Substitutions in a minibinder for a polyketide cyclase

The target is a polyketide cyclase from Alphaproteobacteria: MTIKLPKAIEAYFEADRTGSPDAIAATFTENGAVKDKGKTHKGREAIHAWMADEAQQYSYTVEPFLITTENGKTQVTAHAAGDFPGSPIDLRFFFVLASDKVADWRSPYDTVS

The starting binder, and first template: EYVTVSVANYNGERLAIYPKDFAKKLEKRGITFETDDDGNIDVTIPKKELNEIFKEFGMPYYSDFLQ

Predicted structure:
């Protein structure tokens, strides 16, 4: 069963399933940002590098099952399962969208710095 | 104070929330919702009510990341 996602978020998760840093970076706006583990990766080149490091660490699946939207902010809750510590787990991802691209993405593992 | 929520089944490992169980929580509260052809639930609900439902499912509730 596939949840109905905004086009930009659907493209993000499709790209994430490929594990391709180029594909993931392309789902963001030119000045898009990723916030993960207390670090901000801004722009497609930085996002590409971030995903290249992330993609080699664990093998996993992510399946969205709940989406909430408030004042243009979108939160997606997904079931993540793989060979990472703590698997399986439900994670919540934060998206800000601009047109059909992701302008801001915050990892469930991000900490406020 | 309202949020729009969509809930769907995921075919695979155990899910924290299934649409049918979510719908029961909504019906108990008298909250009207939409169901599409795939069985997905769509609803606009007060944030407070959503957090009570999340608590019943043992999920991190919505307000934890508004801060």

Every structure and outcome here comes from prediction, and no binding has been measured.

1. Q: Binder A8 pairs its backbone with target F65 and touches I3, while I17 grazes target F65 and L66. Binder P60 and Y62 hydrogen-bond to target R92 and E70, respectively. What does A8→V/I17→T/P60→Q/Y62→F do? A: Predicted binding is far weaker, and the template stays. No reliable complex emerges, so the responsible substitution cannot be identified.

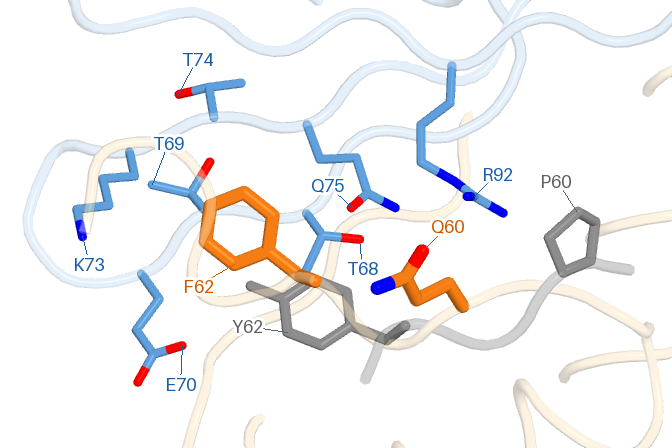
Y62→F and P60→Q near target T68, E70 and R92, with old side chains gray, new ones orange and target residues blue. Only one of the repeated predictions is pictured each time, with dashes for its possible hydrogen bonds; the text counts only contacts that most of the models share.

2. Q: Binder L15 lies against target F65 and H79, and binder F54 against target L66. How does L15→I/F54→H fare? A: It ranks far lower and is dropped. Its placement is uncertain, but polar histidine may suit the target's leucine poorly, or isoleucine's branching may disturb the loop.

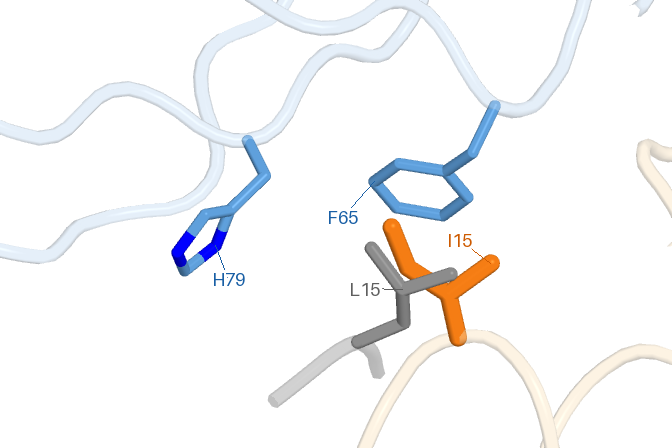
L15→I beside target F65 and H79.

3. Q: Binder I17 brushes target F65 and L66, while binder F65 meets target Q75, R92 and F94. What follows from I17→F/F65→M? A: Predicted affinity holds level, so the template remains. F17 sits more fully against both neighbours and M65 keeps R92 and F94, but binder L15 and A16 leave target F65. Gains and losses may cancel.

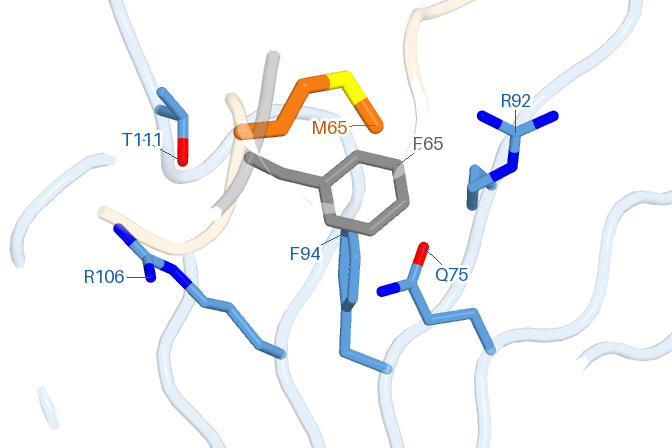
F65→M near target Q75, R92 and F94.

4. Q: Binder A8 touches target I3 and pairs with target F65, while binder Y61 skims target R92. What about A8→L/Y61→P? A: Predicted binding is stronger, and this becomes the template. The binder shifts: L8 keeps the backbone pairing and reaches target K4, F65 and I67, while the backbones of P61 and S63 bond to target R92 and Q75. Fuller hydrophobic packing and a stiffer loop could both contribute.

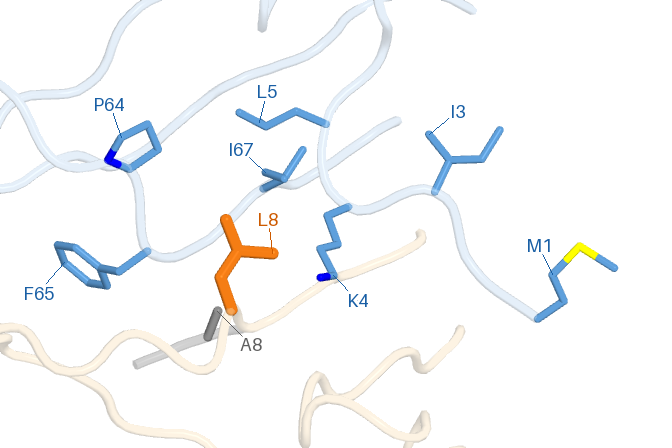
A8→L among target I3, K4, F65 and I67.

5. Q: Binder L8 nestles among target K4, F65 and I67, and the S63 backbone bonds to target Q75. Where does L8→R/S63→N rank? A: Lower, so it is discarded. R8 retains F65 and I67 but loses K4, and N63 has no lasting contact. A positive charge may be unwelcome in this oily patch beside a lysine, though the lost Q75 bond could also matter.

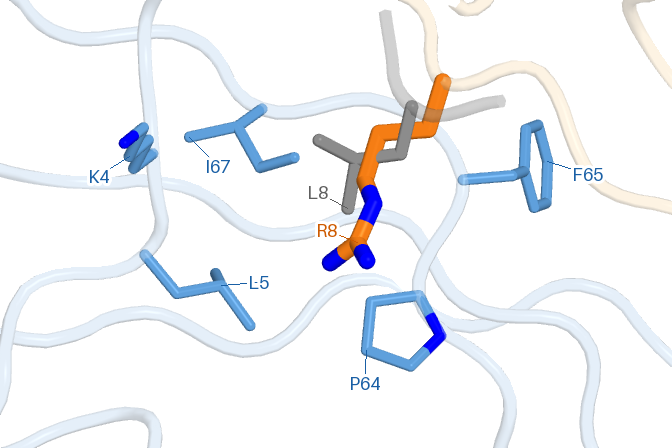
L8→R near target K4, F65 and I67.

6. Q: Binder E1 has no stable partner, A16 touches target F65, S63 bonds to target Q75, and binder F65 meets target F94 and R106. What comes of E1→S/A16→P/S63→Q/F65→Y? A: Predicted affinity is about unchanged, and the template stands. P16 adds target D90, Q63 adds F94, and Y65 reaches K73 and V96 and hydrogen-bonds to D104. The contacts do not explain why nothing is gained.

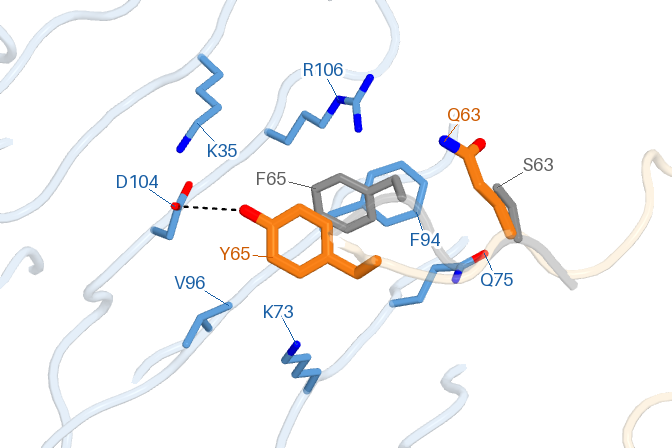
F65→Y and S63→Q near target Q75, F94, D104 and R106.

7. Q: Binder L8 touches target K4, F65 and I67, the P60 and P61 backbones bond to target R92, and binder L66 grazes target R106. How does L8→V/P60→N/P61→F/L66→E do? A: Predicted affinity falls sharply, and nothing is kept. The complex is too uncertain to read, but shortening the leucine and losing both prolines may undo what step 4 gained.

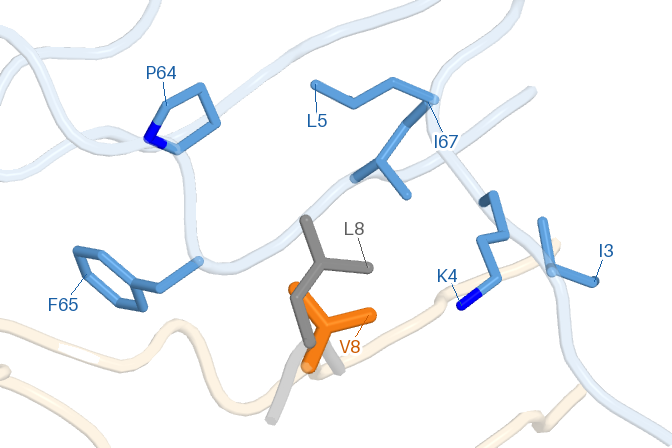
L8→V beside target K4, F65 and I67.

8. Q: Binder N40 and D42 touch target K4 and T2, and binder L66 skims target R106. Binder Y62 rests against target T68 and Q75 and bonds to E70. What happens with N40→Y/D42→L/Y62→N/L66→A? A: The design ranks far lower and is set aside. There is no dependable structure, though losing the ring at 62 is one plausible cause.

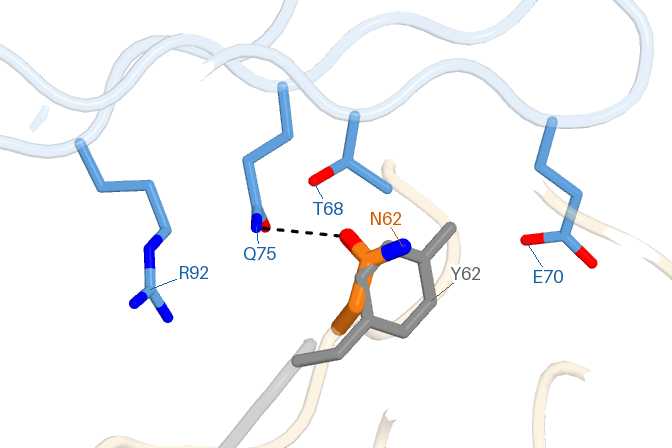
Y62→N near target T68, E70 and Q75.

9. Q: Binder I17 lightly touches target F65 and L66, and binder F65 meets target F94 and R106. What does I17→F/F65→L bring? A: A similar rank, leaving the template in place. F17 settles against target L66 as binder V5 and V7 leave it, and L65 makes no persistent contact. The ring at 65 seems dispensable here, unless other changes compensate.

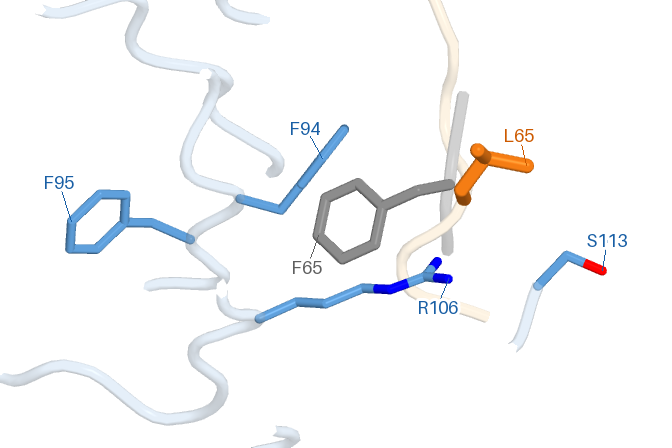
F65→L near target F94 and R106.

10. Q: Binder A16, D42 and F54 touch target F65, T2 and L66, respectively, and binder F65 touches target F94 and R106. How does A16→P/D42→N/F54→L/F65→Y compare? A: Predicted binding is much the same, and the template is retained. P16 adds target D90, N42 moves to I3, and Y65 hydrogen-bonds to R92. L54 only grazes target L66, which suggests that a smaller hydrophobic side chain is tolerable there.

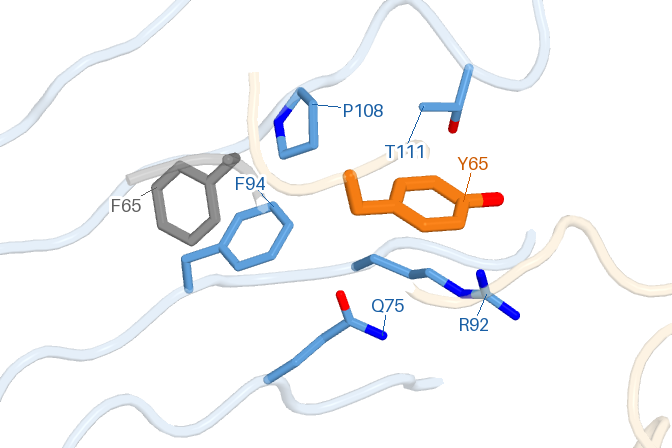
F65→Y near target Q75, R92 and F94, with the old binder laid onto the new pose.

11. Q: Binder V3 touches target E70, S6 pairs with target I67, A16 touches target F65, and D38 has no regular partner. What results from V3→H/S6→G/A16→F/D38→Q? A: Predicted binding is much weaker, so the template stays. No convincing complex forms. Flexible glycine may loosen the paired strand, or phenylalanine may crowd position 16.

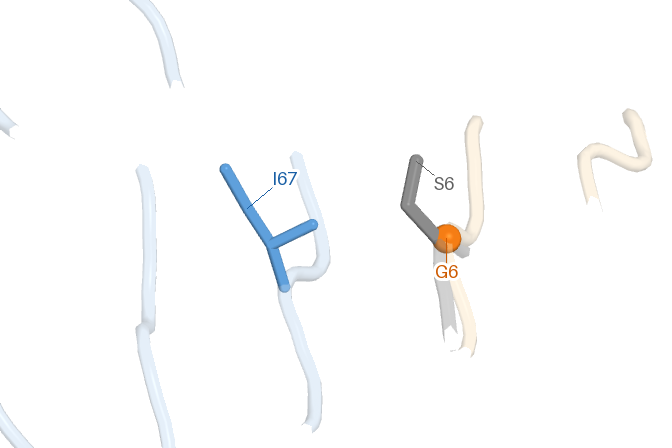
S6→G beside target I67.

12. Q: Binder I17 brushes target F65 and L66, and binder F54 leans on that same leucine. What is the effect of I17→M/F54→R? A: Predicted affinity falls steeply, and the pair is rejected. The placement is unreliable, but together with steps 2 and 10 this suggests that position 54 needs a nonpolar side chain. No step changes it alone.

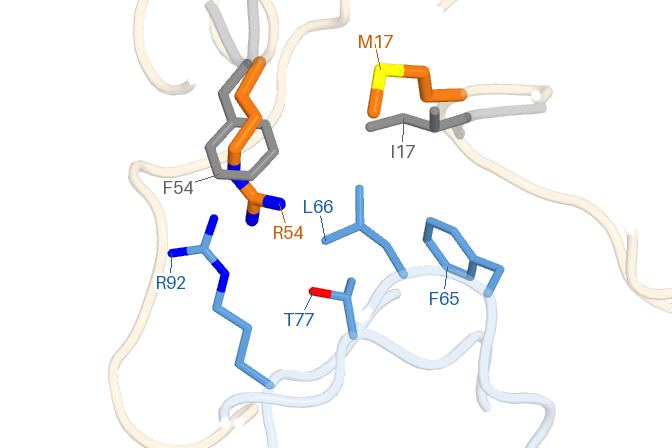
F54→R and I17→M near target F65, L66 and R92, with the variant laid onto the earlier design's pose.

13. Q: Binder Y2 skims target E70, L8 meets target K4, F65 and I67, A16 touches target F65, and P60 bonds to target R92. Where does Y2→H/L8→I/A16→V/P60→A land? A: About level with the template, which remains. I8 and V16 keep the same partners, and A60 adds a backbone bond with target T111. Isoleucine apparently fills the patch much as leucine does.

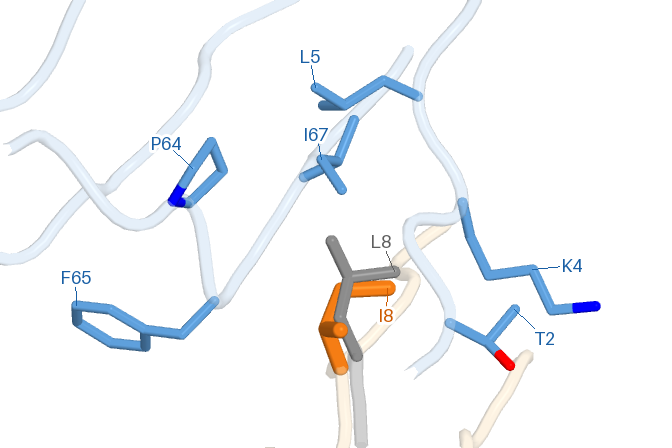
L8→I among target K4, F65 and I67.

14. Q: Binder D64 sits near the like-charged target E70, and binder F65 meets target F94 and R106. What does D64→P/F65→Y change? A: Predicted affinity barely moves, and neither substitution is kept. P64 removes the charge, but Y65 loses R106 and only skims F94. Reduced repulsion may be offset by looser packing.

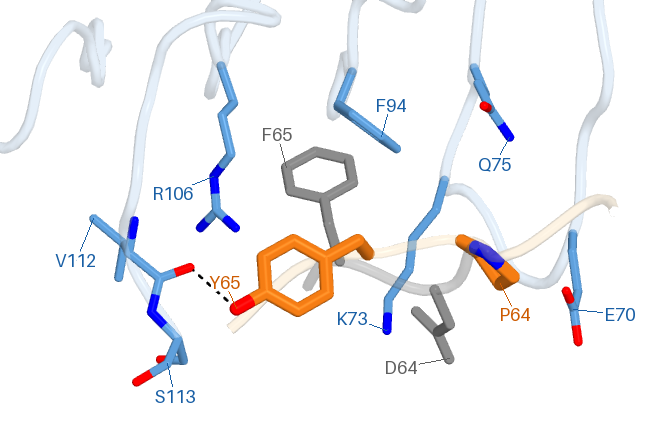
F65→Y and D64→P near target E70, F94 and R106.

15. Q: Binder Y10 touches target E63, R14 lacks a steady partner, S63 bonds to target Q75, and binder L66 grazes target R106. How does Y10→V/R14→P/S63→L/L66→P fare? A: It ranks higher and becomes the template. V10 keeps E63, and P14 brushes target H79. L63 retains the Q75 bond and adds R92 and F94, while P66 lies against F94 and R106, bonding to the latter through its backbone. Nonpolar cover around F94 may help, though no substitution is isolated.

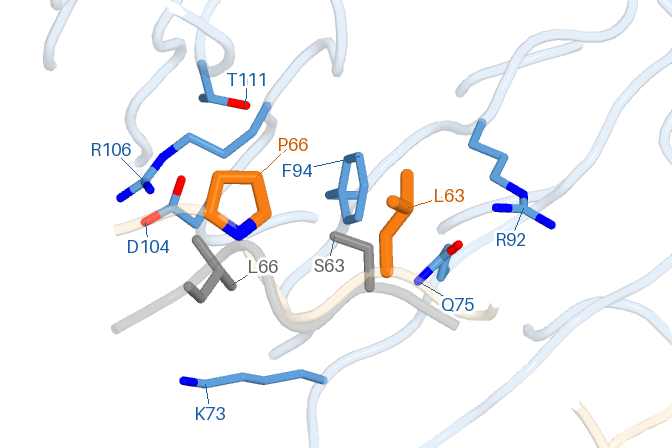
S63→L and L66→P near target Q75, R92, F94 and R106.

16. Q: Binder P14 brushes target H79, P60 bonds to target R92, and Y62 touches target T68 and bonds to E70. Binder F65 now spans target K73, F94, F95, V96 and R106. What follows from P14→G/P60→L/Y62→F/F65→Y? A: Predicted affinity rises, and all four are carried forward. L60 adds packing and a backbone bond with target T111, F62 loses the E70 bond but reaches Q75, and Y65 hydrogen-bonds to D104. Designs with Y65 only tied earlier, so any benefit from it probably depends on its neighbours.

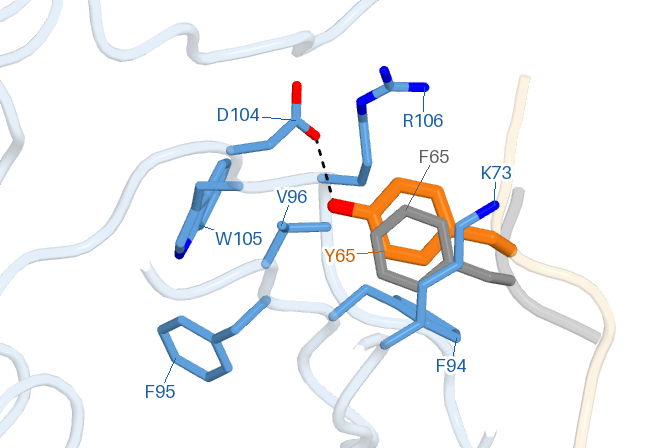
F65→Y near target K73, F94, V96, D104 and R106.

The best design comes from step 16 and ranks far higher than the start: EYVTVSVLNVNGEGLAIYPKDFAKKLEKRGITFETDDDGNIDVTIPKKELNEIFKEFGMLPFLDYPQ

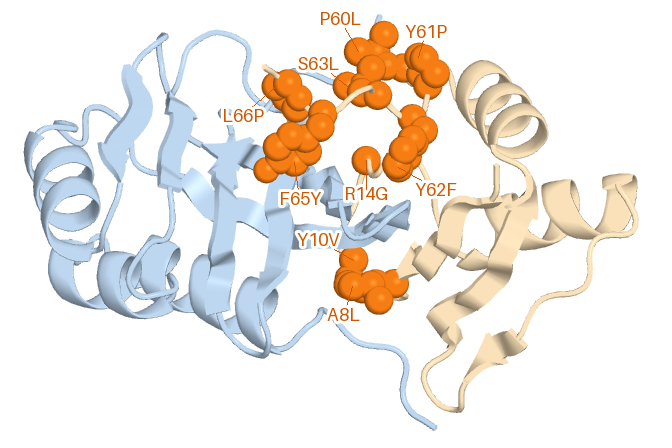
The final complex, with the target pale blue, the binder pale orange and side chains that differ from the start as orange spheres.

The predictions favor a binder whose positions 4, 6 and 8 pair their backbones with target T69, I67 and F65. Position 8 does best with leucine or isoleucine. Binder L15 and a modest nonpolar residue at 16 cover target F65, a hydrophobic residue at 54 faces target L66, and binder K47 forms a salt bridge with target E70.

They also favor a largely nonpolar binder tail. The backbones of L60, P61, L63 and P66 bond to target T111, R92, Q75 and R106. An aromatic ring at 62 lies over target T68 and Q75, with no hydroxyl required. Binder L63, Y65 and P66 surround target F94, and the tyrosine reaches D104.

The predictions argue against histidine or arginine at 54, valine or arginine at 8, glycine at 6 and asparagine at 62. Each appears only alongside other substitutions, so these warnings are tentative.